A tyrosine in a surface loop marks the site considered here, on an Immunity protein 40 domain-containing protein from Selenomonas. The starting nanobody meets this tyrosine with both framework and CDR3 residues, and extends over the neighbouring strands and loops. All structures and binding outcomes described here are predictions, with no laboratory measurement behind them.

Target sequence: MDSKAIVPMEMLEKSISLKSIGFNELAWYGKDAIKAIEYLSNNGTLILGGDVYIISEQRIKLTYDSWYYIPTENRTHQENIDAAKEKAISYIQHFIRKNGNDYLYSIIF

Starting nanobody: QVQLQESGGGLVQPGGSLRLSCAASGTNISDSYLGWYRQAPGKERELVASIFGYSSTLYAESVEGRFTISRDNVKNTLYLQMNSLKPEDTAMYYCRDKTRASWGQGTQVTVSS

Here is the predicted structure of the unmutated complex.
């Protein structure tokens, strides 16, 4: 539910608050988002998706880009966790390659 | 092809309520990540609320406690219950299927005395 409650302090310290755009949520730059996703997935969390933001002119803005994972019944819970992790990391890596490093990623679970 | 049709907008006085609907076709919303967005004149389109999985929701702080996102899987319809409306809520409201990156056409909400 609340990502603040489940990530370790070092990941929380690297987060960027989305409060400036009206959300009580956290986001991370791509490399840190990948580390957070790895931690969460390795500890049994199913990553449902996330939203992408950009910092532009010292402001956080929505990009309307997101990724998602839909768990399937023909996979075990652990298989769904692993597939969701792979989709999230692949999405973020592709986004960085295409658009650069100035983006933030929220993580929904 | 996914089609999203919003309805339920209108003119309402401050403090009033409206219930927006987004009827979906061409997809099963139980398998979708969905959201409501709004755009006031001269502003960027902003996220109002999202619904993920069974019951995971996210609200903009400006609407939390006043707006409720929900869905009816039988009717294949997304809802936004809007209570305690303020002039600042005046905007075109859009339904989005985040899974397919699809938008509805929008429904206007105007809060004015």
């Amino acid at each position: 539910m609340d990502s603040k409650a489940i990530v370790p302090m070092e990941m929380l310290e690297k987060s960027i608050s989305l409060k400036s755009i009206g959300f009580n949520e956290l986001a991370w730059y791509g490399k840190d988002a990948i580390k957070a996703i790895e931690y969460l997935s390795n500890n049994g969390t199913l990553i449902l998706g996330g939203d992408v933001y950009i910092i532009s002119e010292q402001r956080i803005k929505l990009t309307y880009d997101s990724w998602y994972y839909i768990p399937t019944e023909n996979r075990t819970h652990q298989e769904n966790i692993d597939a969701a992790k792979e989709k999230a990391i692949s999405y973020i890596q592709h986004f960085i390659r295409k658009n650069g490093n100035d983006y933030l990623y929220s993580i929904i679970f | 092809q996914v089609q999203l049709q919003e309805s339920g907008g209108g003119l309402v006085q401050p403090g009033g309520s409206l219930r927006l609907s987004c009827a979906a076709s061409g997809t099963n919303i139980s398998d979708s990540y969905l959201g409501w967005y709004r755009q006031a004149p001269g502003k960027e389109r902003e996220l109002v609320a999202s619904i993920f999985g069974y019951s995971s929701t996210l609200y903009a702080e400006s609407v939390e406690g006043r707006f409720t996102i929900s869905r009816d899987n039988v009717k294949n319809t997304l809802y936004l219950q809007m209570n305690s409306l303020k002039p600042e809520d005046t905007a075109m409201y859009y339904c989005r299927d985040k899974t397919r990156a699809s938008w509805g056409q929008g429904t206007q909400v105007t809060v004015s005395s």

Numbering runs sequentially along each chain and follows no antibody scheme. Every mutation is in the binder, and each mutant is built on and compared with the template, the best design so far.

Q: In CDR2, binder Leu58 rests against target Phe23 and Glu25. What does Leu58Gly do?

A: Predicted affinity falls sharply, and the complex can no longer be modelled reliably. Glycine has no side chain to cover this patch and also loosens the backbone, either of which could explain the loss. The starting design remains the template.

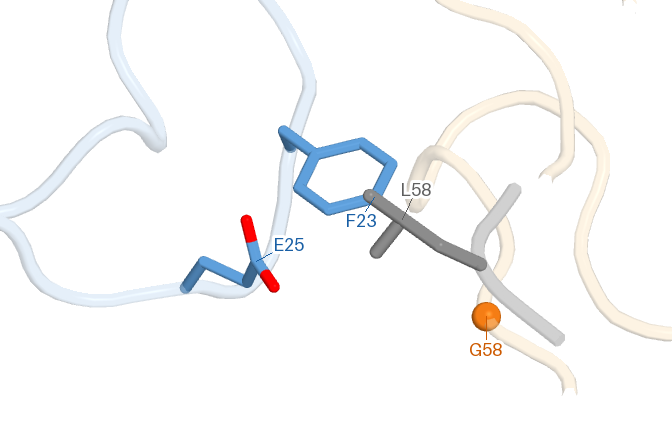
Leu58Gly is shown beside target Phe23 and Glu25, with the old residue in gray, the new one in orange and the target's residues in blue. Throughout, dashed lines are the polar contacts of just the one model drawn; the description keeps to bonds found in a majority of the models.

Q: What if the same leucine, lying on target Phe23 and Glu25, gives way to a charged residue in Leu58Lys?

A: The mutation is predicted to be tolerated. Lysine leaves Phe23 but lies along Glu25 and forms a salt bridge with it, while binder Glu61 gains a salt bridge to target Lys19. The charge pairs probably offset the lost hydrophobic contact. With no net gain, the template keeps Leu58.

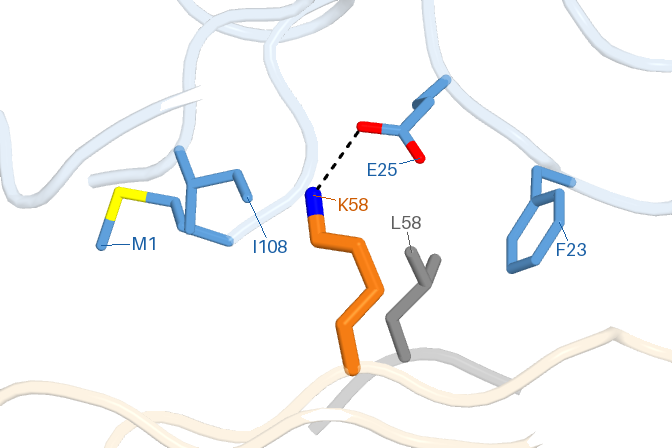
Leu58Lys is shown with target Met1, Phe23, Glu25 and Ile108.

Q: Binder Tyr33 in CDR1 touches target Leu48 and Tyr68 and hydrogen-bonds to the Leu48 backbone. Binder Thr99 in CDR3 also touches Tyr68, bonding to it through its own backbone. How do Tyr33Trp and Thr99Ile fare together?

A: The mutant underperforms in silico and is dropped. Tryptophan spreads over target Gly50, Asp51, Ser66, Tyr68 and Ile108, and isoleucine stays on Tyr68, but both hydrogen bonds vanish and binder Arg45 stops packing against target Tyr64. The added bulk may shift the binder, though neither mutation can be singled out.

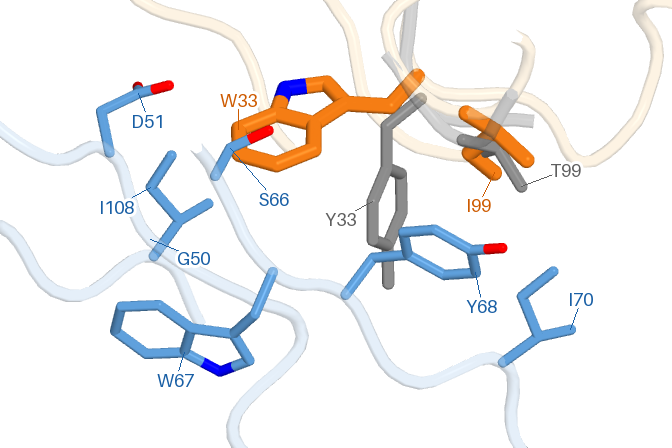
Tyr33Trp and Thr99Ile are shown among target residues including Asp51, Ser66, Tyr68 and Ile108.

Q: Binder Ser56 in CDR2 only grazes target Phe109. What follows from Ser56Arg?

A: Predicted affinity rises, and this mutant becomes the template. Arginine lies against target Leu48 and Ile108 and hydrogen-bonds to the Phe109 backbone. Elsewhere, binder Tyr33 picks up target Ser66, and binder Glu61 loses its hydrogen bond to the backbone of target Asn24. The likely benefit is reach, since arginine can cover hydrophobic surface with its long stem while its tip finds a polar partner.

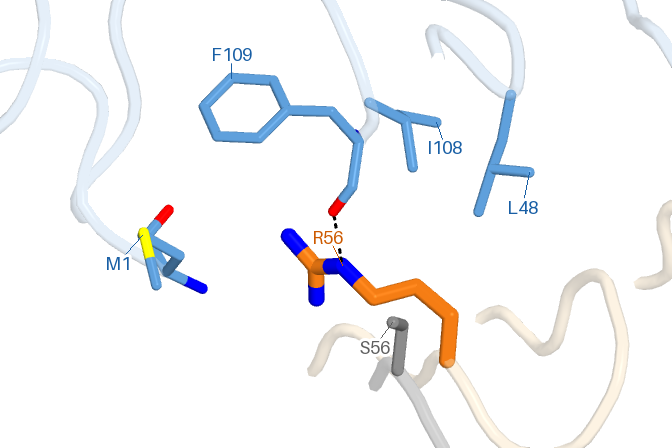
Ser56Arg is shown with target Met1, Leu48, Ile108 and Phe109.

Q: Binder Leu58 still spans target Phe23 and Glu25. How does Leu58Val compare?

A: It comes out behind in the prediction, so leucine stays. Valine keeps Phe23 but loses Glu25, which suggests that in this template the shorter side chain cannot cover the whole patch.

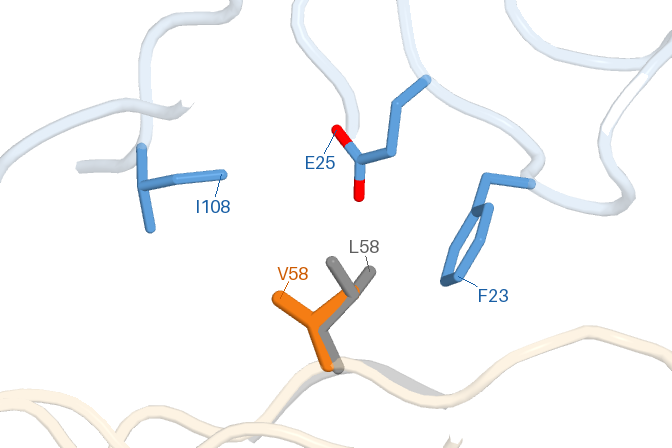
Leu58Val is shown with target Phe23, Glu25 and Ile108.

Q: Binder Tyr33 now hydrogen-bonds to target Asp51 and touches Asp51, Ser66 and Ile108, while binder Lys98 in CDR3 forms a salt bridge with the same aspartate. What is the effect of Tyr33Ser with Lys98Ser?

A: Predicted affinity holds about level, and the template stands. Both links to Asp51 disappear, but Ser33 touches target Tyr68 and Ser98 hydrogen-bonds to target Ser66. The backbone of binder Asp31 also bonds to Tyr68, and binder Phe52 reaches target Gly49. These new contacts plausibly compensate for the old ones.

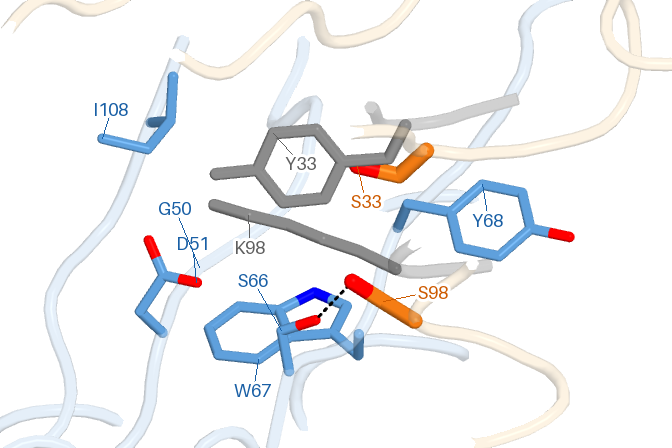
Tyr33Ser and Lys98Ser are shown among target residues including Asp51, Ser66, Tyr68 and Ile108.

Q: Binder Arg96 in CDR3 hydrogen-bonds to the backbone of target Tyr64, the loop tyrosine. What happens with Arg96Glu?

A: The mutation is predicted to be severely damaging and is rejected. No dependable binding arrangement emerges. Glutamate cannot donate a hydrogen bond to a backbone carbonyl, and its negative charge may be unwelcome in the region of target Asp51.

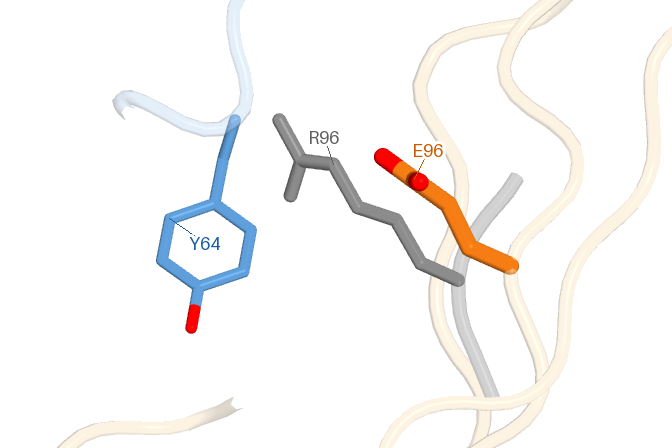
Arg96Glu is shown with target Tyr64.

Q: Binder Thr99 sits against target Tyr68. What comes of exchanging its hydroxyl for a methyl group in Thr99Val?

A: The mutant performs much like the template in silico and is not carried forward. Valine has nearly the same shape and also touches Tyr68, so the hydroxyl seems to contribute little here.

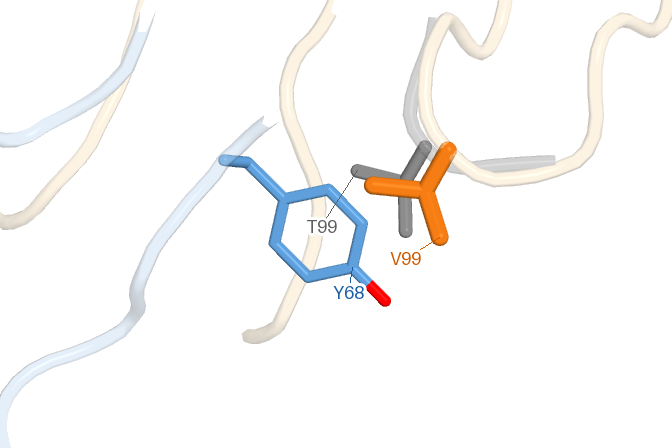
Thr99Val is shown with target Tyr68.

Q: Binder Lys98 pairs its charge with target Asp51. How does Lys98Leu fare?

A: The modelled interface deteriorates drastically, to the point that the binder cannot be placed with confidence. Leucine cannot form the salt bridge, and it probably leaves the aspartate facing a greasy group with nothing polar in exchange. Lysine stays.

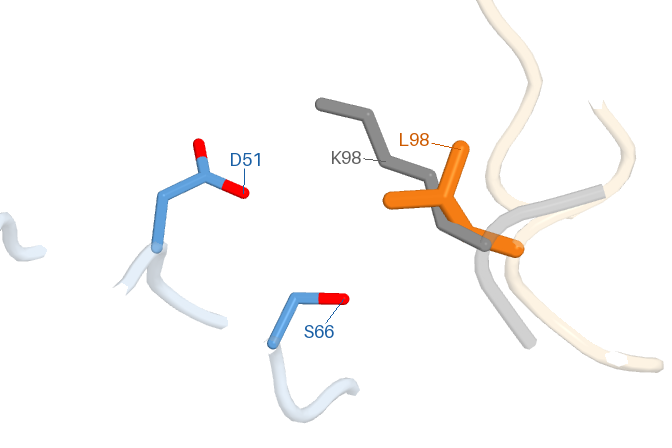
Lys98Leu is shown with target Asp51 and Ser66.

Q: Binder Phe52 in CDR2 lies against target Leu48 and Tyr68. What does Phe52Val bring?

A: The mutant outperforms the template in silico and replaces it. Valine keeps Leu48 and gives up Tyr68, so the contacts alone do not explain the gain. One possibility is that the ring is too bulky to sit comfortably against these strands.

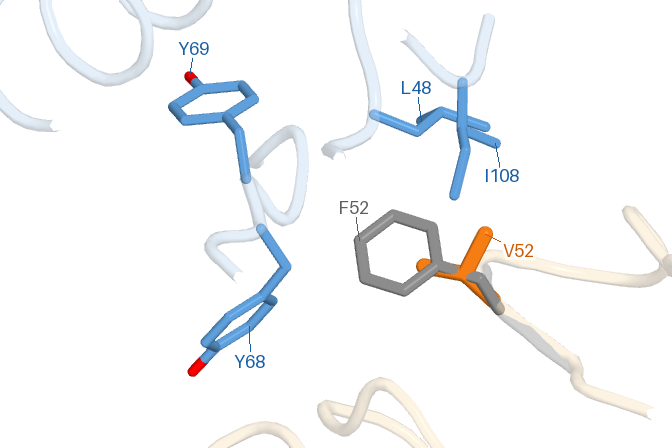
Phe52Val is shown with target Leu48, Tyr68, Tyr69 and Ile108.

Q: Binder Tyr33 hydrogen-bonds to target Asp51 and contacts Asp51, Ser66, Tyr68 and Ile108, and binder Thr99 touches Tyr68. What results from Tyr33Asn with Thr99Val?

A: Predicted affinity falls, and neither mutation is kept. Both new residues touch only Tyr68, although binder Val52 gains target Ile108, and binder Tyr54 meets target Pro71 and bonds to its backbone. Since Thr99Val alone is neutral on an earlier template, the loss of the tyrosine's broad contact is the likelier cause.

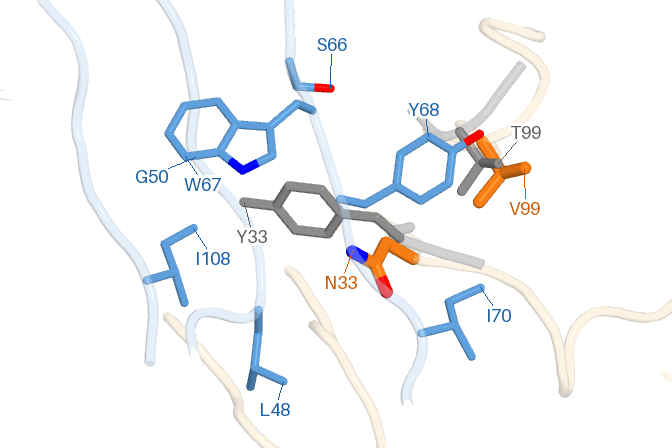
Tyr33Asn and Thr99Val are shown among target residues including Leu48, Ser66, Tyr68 and Ile108.

Q: With Val52 in the template, binder Lys98 still forms its salt bridge to target Asp51. What does Lys98Leu do in this setting?

A: It again comes out far behind in the prediction, with no trustworthy model of the complex, and is discarded. The apparent mismatch between leucine and this polar patch persists whether binder position 52 holds phenylalanine or valine.

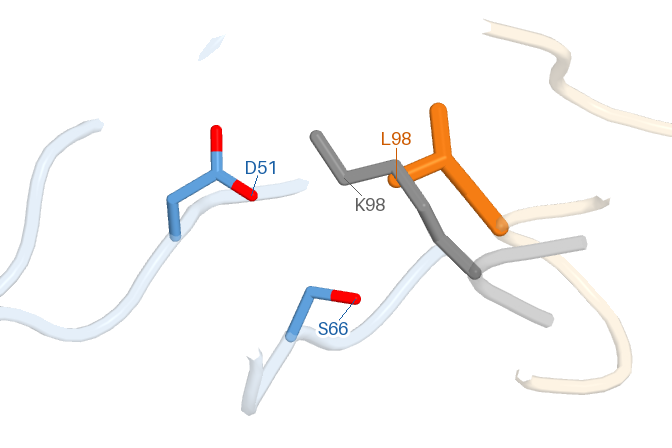
Lys98Leu is shown next to target Asp51 and Ser66.

Q: Binder Leu58 covers target Phe23 and Glu25, and binder Arg96 bonds to the backbone of target Tyr64. How does Leu58Phe with Arg96Lys turn out?

A: The pair is predicted to be damaging, so the template is unchanged. Lysine preserves the backbone bond, whereas phenylalanine leaves Phe23 and Glu25 for target Ile108. Leaving that loop patch is a plausible cause, but neither mutation is tested alone.

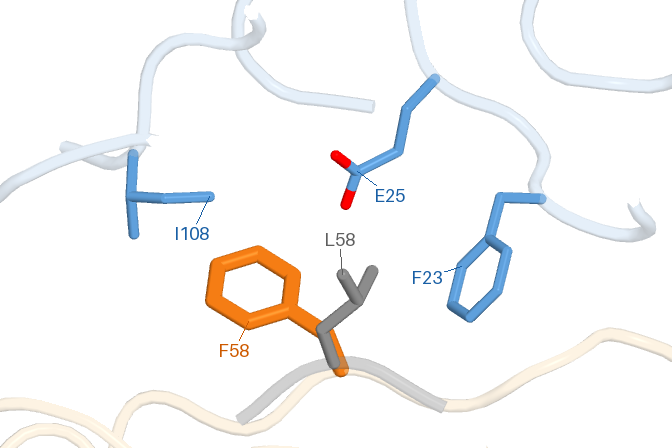
Leu58Phe is shown with target Phe23, Glu25 and Ile108.

Q: Binder Val52 touches target Leu48, and binder Thr99 touches target Tyr68. What happens when both shrink, in Val52Ala with Thr99Ser?

A: The modelled interface improves, and both mutations enter the template. Ala52 now contacts Tyr68 in place of Leu48, Ser99 stays on Tyr68, and the backbone of binder Gly53 gains a hydrogen bond to that same tyrosine. Smaller side chains may let the loops settle closer around it, though the credit belongs to the pair.

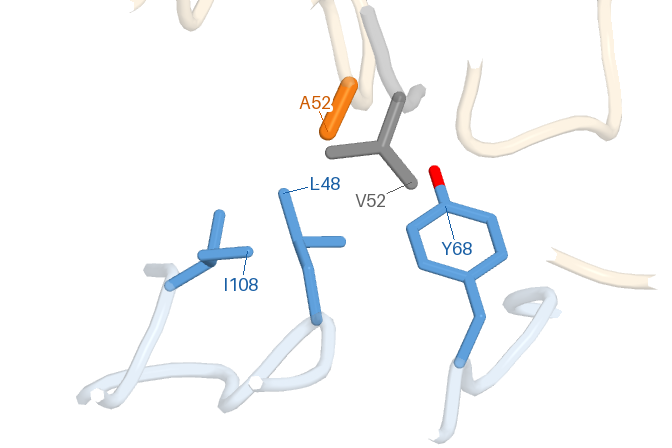
Val52Ala is shown with target Leu48, Tyr68 and Ile108.

Q: Binder Lys98 now leans on target Ser66 as well as pairing with target Asp51. What is the effect of Lys98Asn?

A: The mutant underperforms in silico and is set aside. Asn98 bonds to Ser66 through its backbone, but the salt bridge is gone. Binder Arg56 and Arg96 gain packing against target Leu48 and Tyr64, respectively, while binder Glu44 and Arg45 lose theirs against target Lys61 and Tyr64. This rearrangement apparently fails to repay the lost charge pair.

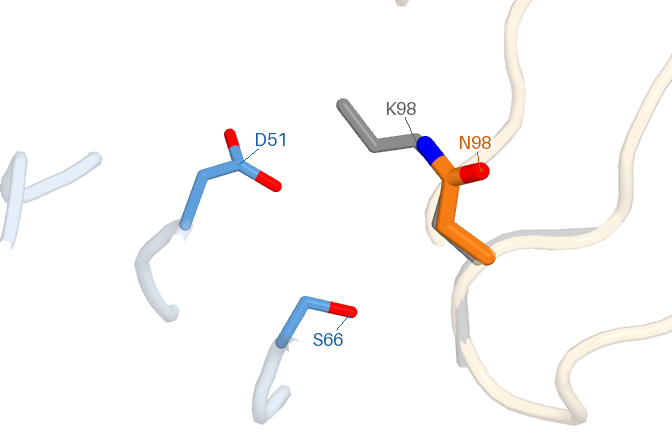
Lys98Asn is shown with target Asp51 and Ser66.

Q: Binder Leu58 continues to touch target Phe23 and Glu25. How does Leu58Val fare alongside Ala52 and Ser99?

A: Here it is predicted to be tolerated, though the template keeps leucine. Valine now reaches both Phe23 and Glu25, while binder Tyr33 loses touch with target Ile108. A slightly different seating of the binder may let valine retain Glu25, which would explain why the same mutation costs more on the earlier template.

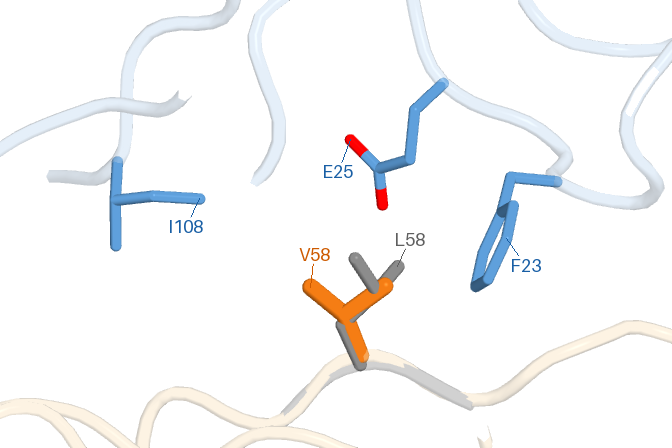
Leu58Val is shown beside target Phe23, Glu25 and Ile108.

Q: Binder Lys98 bridges to target Asp51 and rests on target Ser66. What does Lys98Ser do on its own?

A: Predicted affinity falls, and lysine is retained. Serine loses the salt bridge and makes only glancing contact with Ser66. In the earlier pairing with Tyr33Ser, new hydrogen bonds appear that may cover the loss, and here none do.

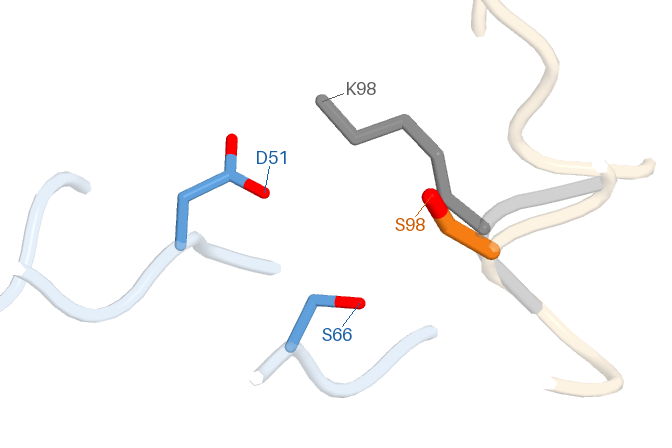
Lys98Ser is shown with target Asp51 and Ser66.

The best design overall carries Phe52Ala, Ser56Arg and Thr99Ser. It comes out far ahead of the starting nanobody in the prediction, and its interface is modelled with confidence.

Final nanobody: QVQLQESGGGLVQPGGSLRLSCAASGTNISDSYLGWYRQAPGKERELVASIAGYSRTLYAESVEGRFTISRDNVKNTLYLQMNSLKPEDTAMYYCRDKSRASWGQGTQVTVSS

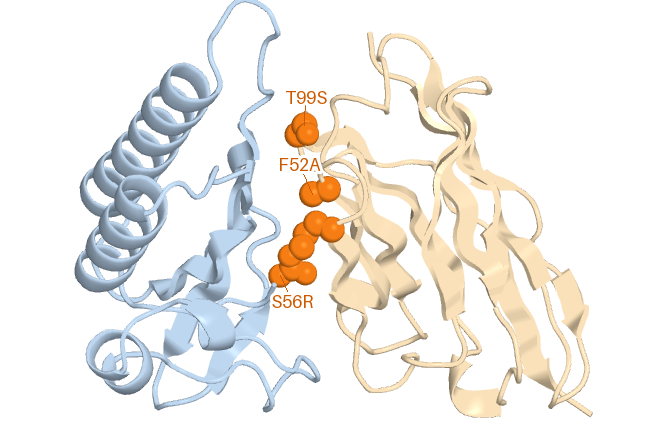
The whole final complex is shown with the target in pale blue, the binder in pale orange and the side chains of Ala52, Arg56 and Ser99 as orange spheres.

The predictions favor a binder that surrounds target Tyr64 and Tyr68 and complements the charges nearby. Binder Tyr37, Arg45 and Trp103 enclose Tyr64, while Arg96 supplies a positively charged donor to its backbone. Other framework residues widen the footprint: Leu47 and Ala60 meet target Phe23, and Glu44 and Glu61 pair with target Lys61 and Lys19, respectively. No mutant tests these framework positions.

Around target Tyr68, the predictions favor small side chains, with alanine at binder position 52 and serine at 99 taken together. Target Asp51 is best served by binder Lys98 and Tyr33, although serines at both positions break even on one template. Binder position 56 benefits from a long, positive arginine, which first reaches the target's C-terminal residues and in the final model forms a salt bridge with target Glu25. Position 58 does best with a side chain that also reaches Glu25: leucine does so consistently, lysine is tolerated, and valine depends on the template.

The changes to avoid most, judging by predicted affinity, are glycine at binder position 58, glutamate at 96 and leucine at 98. Enlarging 33 and 99 together, or giving up the contacts with target Asp51 without adequate replacements, is also predicted to weaken binding.